# Minibinder design against an ArsR/SmtB family transcription factor from Eremococcus coleocola

Target, an ArsR/SmtB family transcription factor: MNNLAKLLQEATPLLDVLRDEQRQAILLMILENKELNVNSITEKSELSRPPIFHHFKLMTQAEVLRFRKQGVHRFYRMNFDCIMPVMKERYESLAQLQALQETPHPE

Starting design, a 66-residue minibinder: SEVKEMLKQLIEKYKGNPFKKRKAERLLKIVEKYEEEEDDDDEEDEDIMFVAKFLAKFLYKFANNQ

The predicted pose of the binder on its target:
């Protein structure tokens, strides 16, 4: 068991969101478009339909995304104020683990 | 960049998995776009670039440790 596995097992809502490949794809679409209507995602996405709203619910509960309503439509965007402190803190840990992996002979 | 090289390696690694390959390709395009726009008029663009870099490193580490 290496340090990366321990880091990923730490119970942070952000890391839990990032472990799912479909939620990763949702994040990419939001980064590309800055704001995304749920209907656009379901019509043009490779994502499976039944869990799509569940993913958005989880990501909003984890404060990774936030949304605004316009009529019946929800427009989601990155919740930078909440995620940036966590990401900046964890970024150094990710870089540190990468460096350890590139030096394969620590005992 | 280092981030772009990591993404190119992921794209090569995932040749047999179109879903994972496309994620790495889209992330590479995001990184390339915001590197060219480093005349930063918008603090959100800086945040987008940081999130993209973070996600690239996360995907790279996760892929290489499974």
């Amino acid at each position: 068991m290496n340090n990366l596995a321990k880091l990923l097992q730490e119970a942070t809502p952000l890391l839990d969101v990032l472990r799912d490949e479909q939620r990763q794809a949702i994040l990419l679409m939001i980064l590309e478009n800055k704001e995304l209507n749920v209907n656009s995602i379901t019509e043009k996405s490779e994502l499976s339909r039944p869990p799509i709203f569940h993913h958005f619910k989880l990501m909003t509960q984890a404060e990774v995304l936030r949304f605004r309503k316009q009529g019946v439509h929800r427009f989601y965007r990155m919740n930078f104020d909440c995620i940036m402190p966590v990401m900046k803190e964890r970024y150094e840990s990710l870089a540190q683990l990468q460096a350890l992996q590139e030096t394969p002979h620590p005992e | 960049s280092e981030v772009k090289e990591m993404l190119k390696q992921l794209i090569e690694k995932y040749k047999g998995n179109p879903f994972k390959k496309r994620k790495a390709e889209r992330l590479l395009k995001i990184v390339e776009k915001y590197e060219e726009e480093e005349d930063d008029d918008d603090e959100e663009d800086e945040d987008i670039m940081f999130v993209a870099k973070f996600l690239a490193k996360f995907l790279y580490k996760f892929a290489n440790n499974q």

None of these proteins was made or tested; the structures and the effects on binding are all computed predictions.

1. Round 1 made the replacements V51F/L59I/K61L in the starting design, the first running best. The triple mutant was a better predicted binder and became the new running best. All three positions lie on the binder's helix 3. Val51 had touched the target's Leu31, Phe80 and Met87; Phe51 also reached Leu18, Leu27, Met78 and Ile83. Leu61 gave up Lys61's hydrogen bond to Gln101 but lay against Leu94 and Leu97, while Ile59 stayed on Gln24. A larger aromatic ring probably suited the greasy pocket around position 51, though the three changes were not separated.

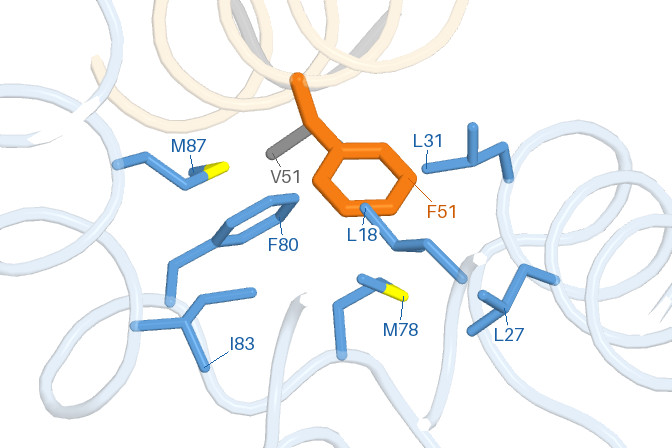
Close-up of V51F, with the old side chain in gray, the new one in orange and the target's Leu18, Leu27, Leu31, Met78, Phe80, Ile83 and Met87 in blue. Throughout, dashed lines are the polar contacts of just the one model drawn; only those that persist from model to model count as bonds in the text.

2. Round 2 tried R22E/K23V/L61I. Predicted binding was unchanged, and the running best stayed in place. On helix 2, Lys23 had paired with the target's Glu21 and hydrogen-bonded to Gln24; Val23 kept only a contact with Leu28. Arg22 lost its salt bridge to Glu46. Ile61 held the same four target neighbors as Leu61. The polar links of helix 2 were perhaps worth little overall, being exposed to competing water.

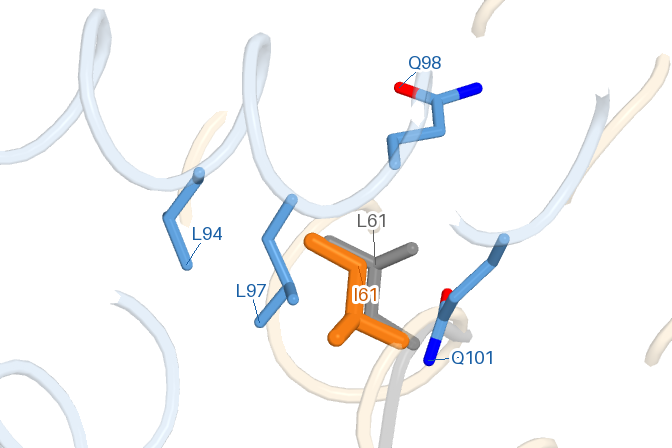
Close-up of L61I beside the target's Leu94, Leu97, Gln98 and Gln101.

3. Round 3 combined M6T/F19Q/D47N/F58L. The result was predicted to bind about as well as the running best, which was kept. Gln19 lost Phe19's contacts with the target's Glu21, Ala25 and Leu47, while Thr6 exchanged a contact with Gln98 for a hydrogen bond to it. Asn47 still met Phe80 and Met84. Leu58 kept Leu15 and Leu18 and added Leu94, so one oily side chain could probably stand in for another there.

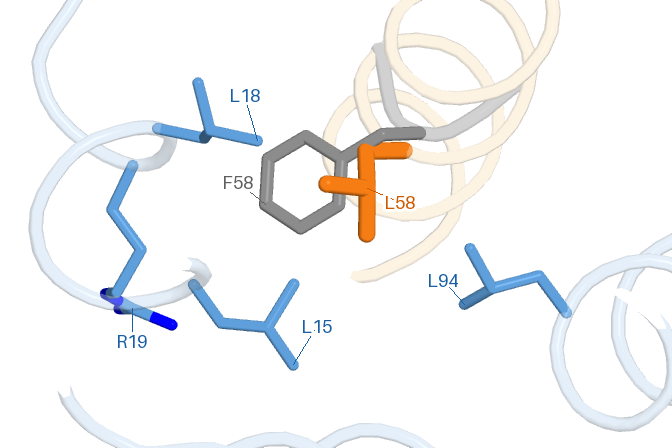
Close-up of F58L, with the target's Leu15, Leu18, Arg19 and Leu94.

4. Round 4 introduced L55K/K57L/I59M on helix 3. This set was predicted to weaken binding severely, and the running best was retained. Before the change, Leu55 touched the target's Leu18, Lys57 lay on Tyr91 and Ile59 met Gln24. The new complex could not be modelled reliably, so there are no new contacts to compare. One plausible reason is the charge that Lys55 brought to a spot facing a leucine, but the round does not isolate it.

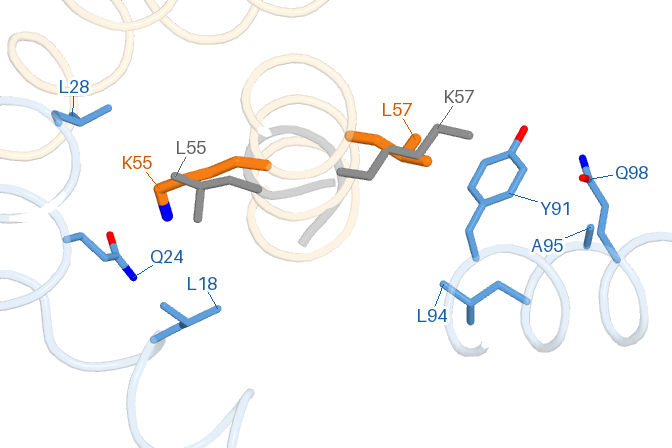
Close-up of L55K and K57L, with the target's Leu18, Gln24, Leu28, Tyr91, Leu94, Ala95 and Gln98.

5. Round 5 tested F51L/I59S/F62Y. It gave a poorer predicted binder, so the running best did not change. Leu51 still reached the target's Leu31, Met78, Phe80 and Met87, but lost Leu18, Leu27 and Ile83. Ser59 dropped the contact with Gln24, and Tyr62 made only a slight one with Leu8. The smaller side chain at 51 probably filled its pocket less well, though Ser59 may have contributed.

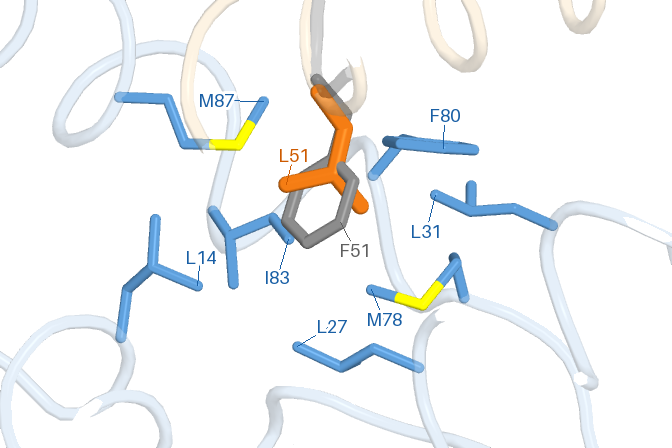
Close-up of F51L, with the target's Leu14, Leu27, Leu31, Met78, Phe80, Ile83 and Met87.

6. Round 6 brought in D45Y/F50A/K57R. Predicted binding was level with that of the running best, which carried forward. Tyr45 lost Asp45's salt bridge to the target's Lys34, and Ala50 kept only faint contact with Met84 and Met87 where Phe50 had also covered Lys88 and Tyr91. Arg57 stayed on Tyr91 and hydrogen-bonded to both Tyr91 and Gln98. Those new bonds may have offset the losses.

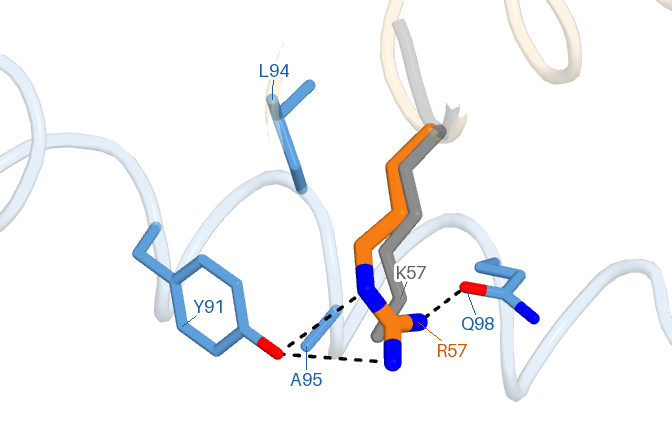
Close-up of K57R, with the target's Tyr91, Leu94, Ala95 and Gln98.

7. Round 7 made R26M/F50V/F54I/L55I. The complex was predicted to be strongly destabilized, and the running best stood. Phe54 had sat among the target's Leu14, Leu15, Leu18, Met87, Arg90, Tyr91 and Leu94; Ile54 held only Met87 and Tyr91. Val50 was left with Met84 alone, and Met26 lost the salt bridge to Glu32. Ile55 still met Leu18. Lost greasy surface, most of it at position 54, is the likeliest cause.

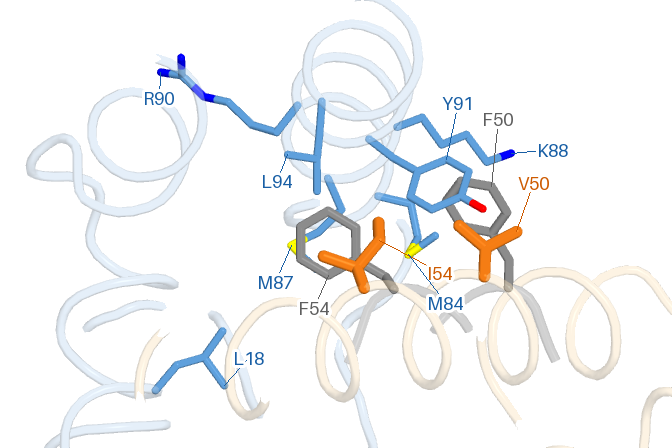
Close-up of F50V and F54I, with the target's Leu18, Met84, Met87, Lys88, Arg90, Tyr91 and Leu94.

8. Round 8 combined K23I/D47Y/K57L/F62V. These changes were predicted to improve binding, and the design became the new running best. Ile23 gave up Lys23's polar links to the target's Glu21 and Gln24 but stayed against Gln24 and Leu28. Leu57 touched Leu94 and Ala95 as well as Tyr91, Val62 gained Leu8, and Tyr47 remained on Phe80 and Met84. Extra oily contact probably helped. K57L had also been part of round 4, so it is unlikely to have caused that failure alone.

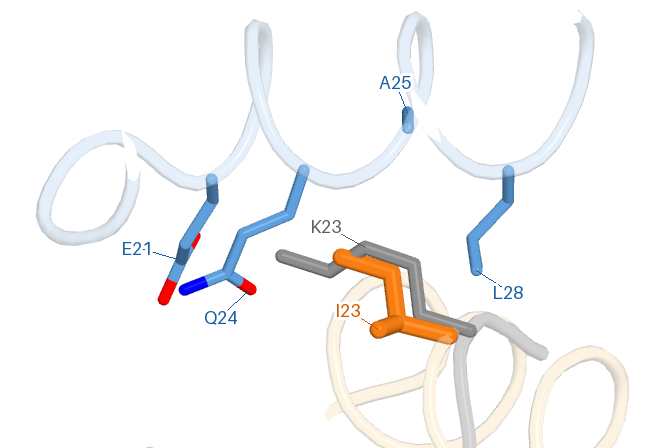
Close-up of K23I, with the target's Glu21, Gln24, Ala25 and Leu28.

9. Round 9 put I30A/D45E/F54M into the new running best. Binding was predicted to be weaker, and the running best was unaltered. Ala30 lost Ile30's contacts with the target's Leu31 and Glu32, and Glu45 no longer reached Lys34. Met54 kept Leu14, Met87 and Tyr91 but lost Leu15, Leu18, Arg90 and Leu94. The reduced contact at 30 and 54 probably mattered more than the salt bridge, whose loss in round 6 came without a penalty.

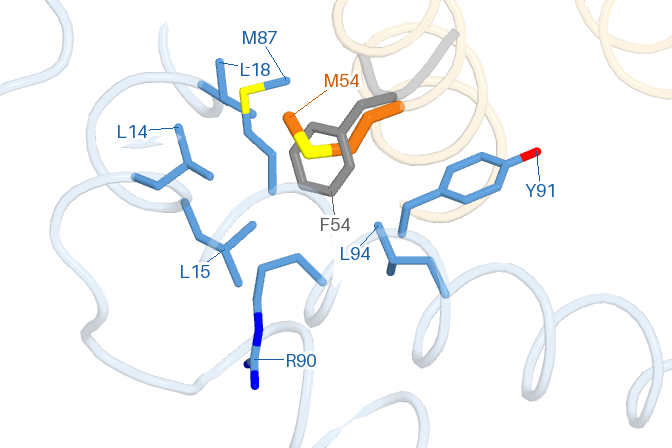
Close-up of F54M, with the target's Leu14, Leu15, Leu18, Met87, Arg90, Tyr91 and Leu94.

10. Round 10 used F19M/D45S/F54V/F58N. The outcome was a poorer predicted binder, leaving the running best as before. Val54 kept the target's Met87, Arg90 and Tyr91 but lost all four leucines. Asn58 hydrogen-bonded to Arg90 and met Leu94, but left Leu8, Leu15 and Leu18. Met19 still touched Glu21. A polar side chain at 58 and a small one at 54 probably both suited this leucine-rich surface poorly.

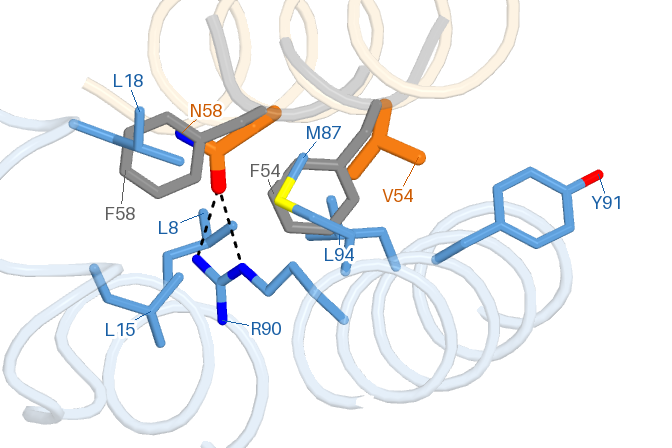
Close-up of F54V and F58N, with the target's Leu8, Leu15, Leu18, Met87, Arg90, Tyr91 and Leu94.

11. Round 11 made F19M/K20H/Y34R/K53E. Predicted binding was greatly reduced, and the running best was not replaced. His20 swapped Lys20's salt bridge with the target's Glu21 for a hydrogen bond. Arg34 bonded to the backbone of Leu31 but came close to Lys34, a like charge. Glu53 gained a hydrogen bond to Tyr91. The repulsion at Lys34 may have hurt, but the contacts do not account for so large a drop.

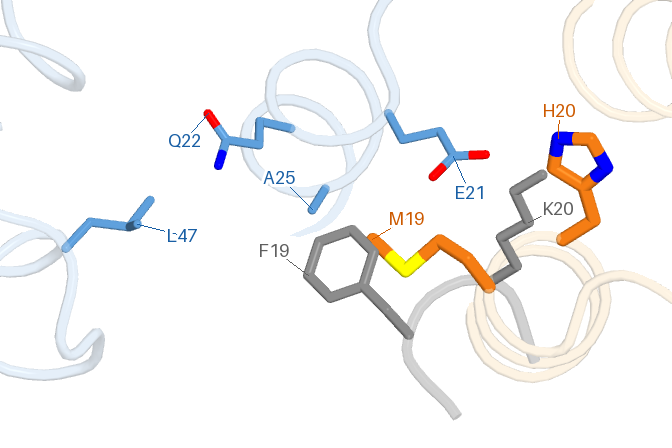
Close-up of F19M and K20H, with the target's Glu21, Gln22, Ala25 and Leu47.

12. Round 12 tried K4Q/K8R/E37K. Predicted binding held steady, as did the running best. None of the three original side chains touched the target, and neither Gln4 nor Arg8 did afterwards. Lys37 came near the target's Lys34, a like charge, without a visible cost. Positions this far from the interface probably have little direct say in binding.

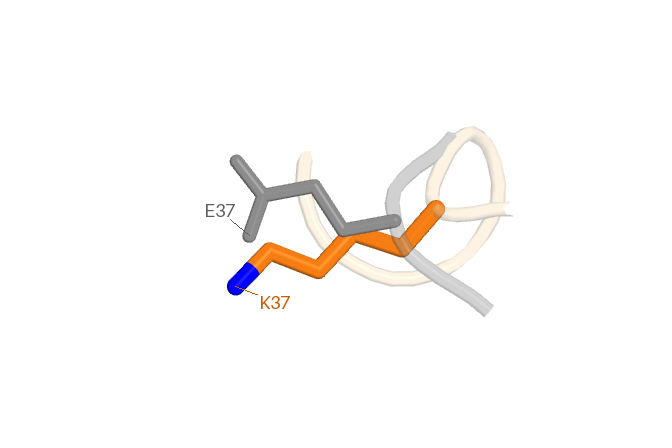
Close-up of E37K, where no target residue is near enough to be drawn.

13. Round 13 introduced L27A/F54V/V62R. The complex was predicted to be less stable, and the running best remained. Val54 kept only the target's Met87 and Tyr91 from Phe54's broad set. Arg62 moved from Leu8 to Arg19, while Ala27 still touched Leu28. Lost contact at 54 is again a likely factor, and two positive charges side by side at 62 may have added to it.

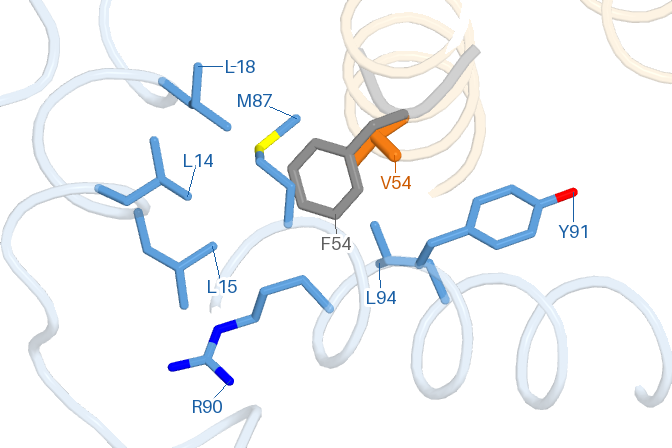
Close-up of F54V, with the target's Leu14, Leu15, Leu18, Met87, Arg90, Tyr91 and Leu94.

14. Round 14 tested F50R/F51Y/L61F. It was predicted to impair binding badly, so the running best was kept. Arg50 retained only the target's Met84. Tyr51 lost Leu18 and Leu27 while gaining Phe80, and Phe61 lost Leu94. The added hydroxyl at 51 probably fitted an oily pocket poorly, although Arg50 could be equally to blame.

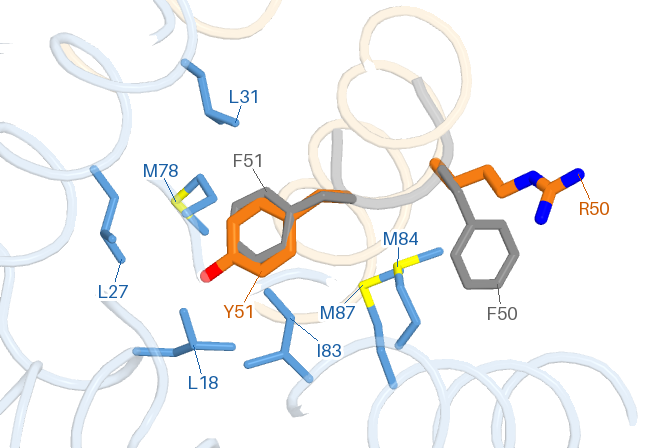
Close-up of F50R and F51Y, with the target's Leu18, Leu27, Leu31, Met78, Ile83, Met84 and Met87.

15. Round 15 combined L27Y/F50Q/L55W/L61H. This was a far poorer predicted binder, and the running best went on unchanged. Gln50 kept only the target's Met84, and Trp55 moved from Leu18 to Gln24. Tyr27 added Leu31 to Leu28; His61 kept all its neighbors and hydrogen-bonded to Gln98. The bulk of Trp55 may have been hard to fit, but no single change can be singled out.

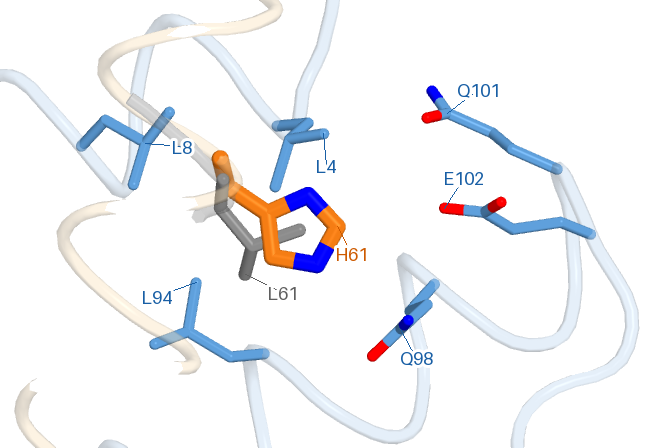
Close-up of L61H, with the target's Leu4, Leu8, Leu94, Gln98, Gln101 and Glu102.

16. Round 16 made Y34V/F54W/F58M/N64Y. Binding was predicted to be weakened, and the running best survived. Trp54 kept most of Phe54's neighbors, losing the target's Leu14, and its backbone was not involved in the new hydrogen bond, which ran from the side chain to the backbone of Met87. Met58 held only Leu18, having lost Leu8, Leu15 and Arg19. That thinner contact at 58 is a possible reason; the contacts at 54 offer little explanation.

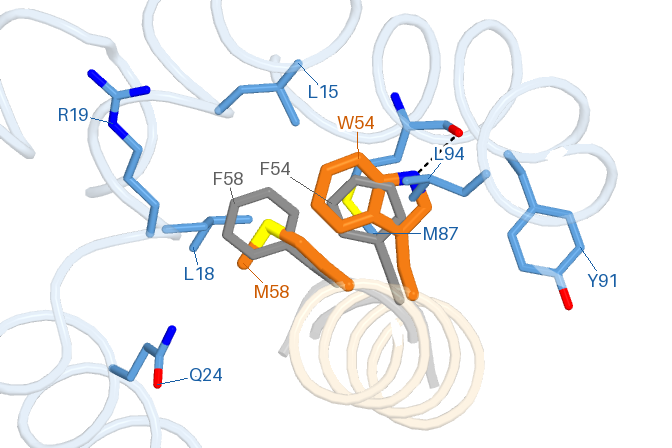
Close-up of F54W and F58M, with the target's Leu15, Leu18, Arg19, Gln24, Met87, Tyr91 and Leu94.

17. Round 17 tried E2K/M6I/P18G. Predicted binding was essentially the same, and the running best was carried on. None of the original three side chains touched the target, and afterwards only Ile6 did, lightly, at Gln98. A few contacts shifted elsewhere, including the loss of Val62 from Leu8. The edited sites probably lie too far out to matter much.

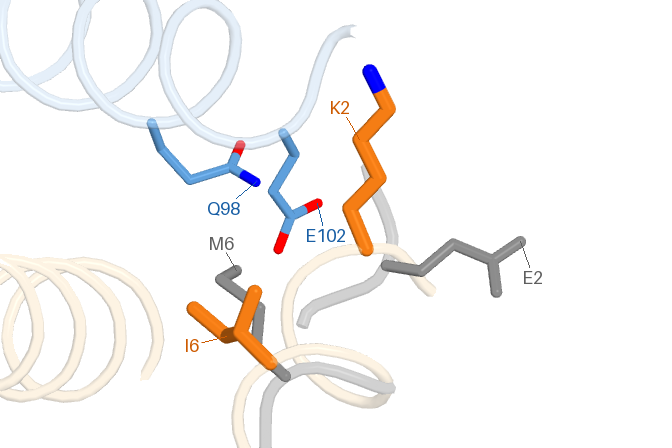
Close-up of E2K and M6I, with the target's Gln98 and Glu102.

18. Round 18 used I23L/R26Y/F58Y. The design matched the running best in predicted binding and did not displace it. Leu23 kept the target's Gln24 and Leu28 and added Ala25. Tyr26 replaced Arg26's salt bridge to Glu32 with a hydrogen bond. Tyr58 retained Leu8, Leu15 and Leu18, losing only Arg19. Similar size and largely preserved contacts probably explain the even result.

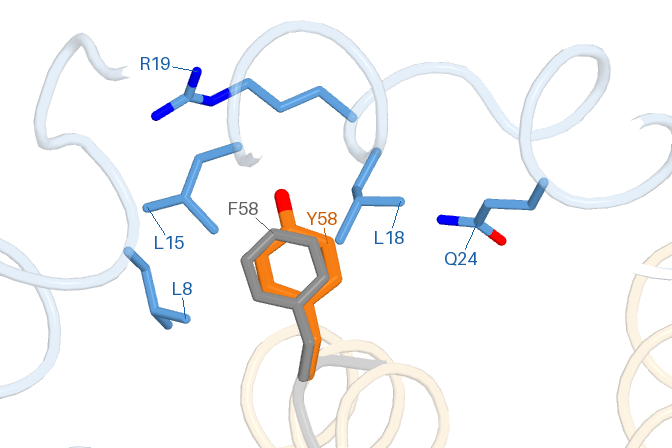
Close-up of F58Y, with the target's Leu8, Leu15, Leu18, Arg19 and Gln24.

The best design overall was the one from round 8, which carries V51F/L59I/K61L and K23I/D47Y/K57L/F62V: SEVKEMLKQLIEKYKGNPFKKRIAERLLKIVEKYEEEEDDDDEEDEYIMFFAKFLALFIYLVANNQ

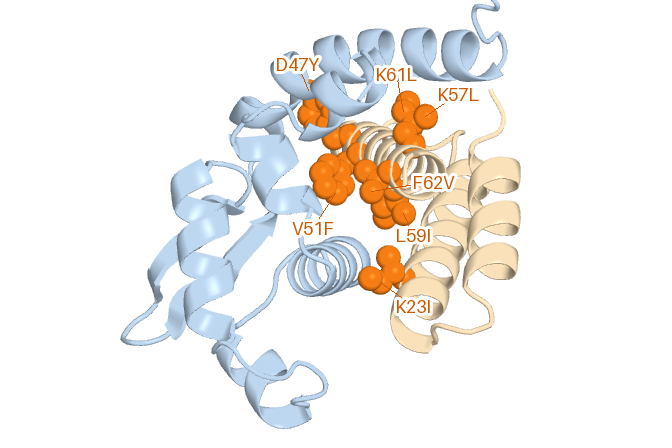
The whole final complex, with the target in pale blue, the binder in pale orange and the side chains that differ from the start as orange spheres.

The predictions favor a binder whose helix 3 presents a broad, oily face to this target. Phe51 and Phe54 appear to carry much of it. Phe51 fills a pocket lined by the target's Leu18, Leu27, Leu31, Met78, Ile83 and Met87, and both Leu and Tyr there came with losses. At 54, Ile, Met, Val and even Trp all appeared in weaker designs, so Phe is the safest choice, though none was tested alone. Position 58 needs a sizeable, mostly oily side chain: Phe, Leu and Tyr served, while Asn and Met came with losses. Leu55 is best left alone, since Lys, Ile and Trp all arrived in badly weakened groups. At 57, 61 and 62, modest oily side chains suit the surface around Leu8, Tyr91 and Leu94. Position 50 is less clear, because Ala was tolerated but Val, Arg and Gln sat in failing sets.

On helix 2, position 23 accepts Val, Ile or Leu beside the target's Leu28, and keeping Ile30 seems prudent. Asp45's salt bridge to Lys34 looks dispensable. What to avoid is shrinking the central aromatics, placing charged or strongly polar groups against the target's leucines, and adding positive charge close to its Lys34 or Arg19, though that last caution rests on mixed evidence.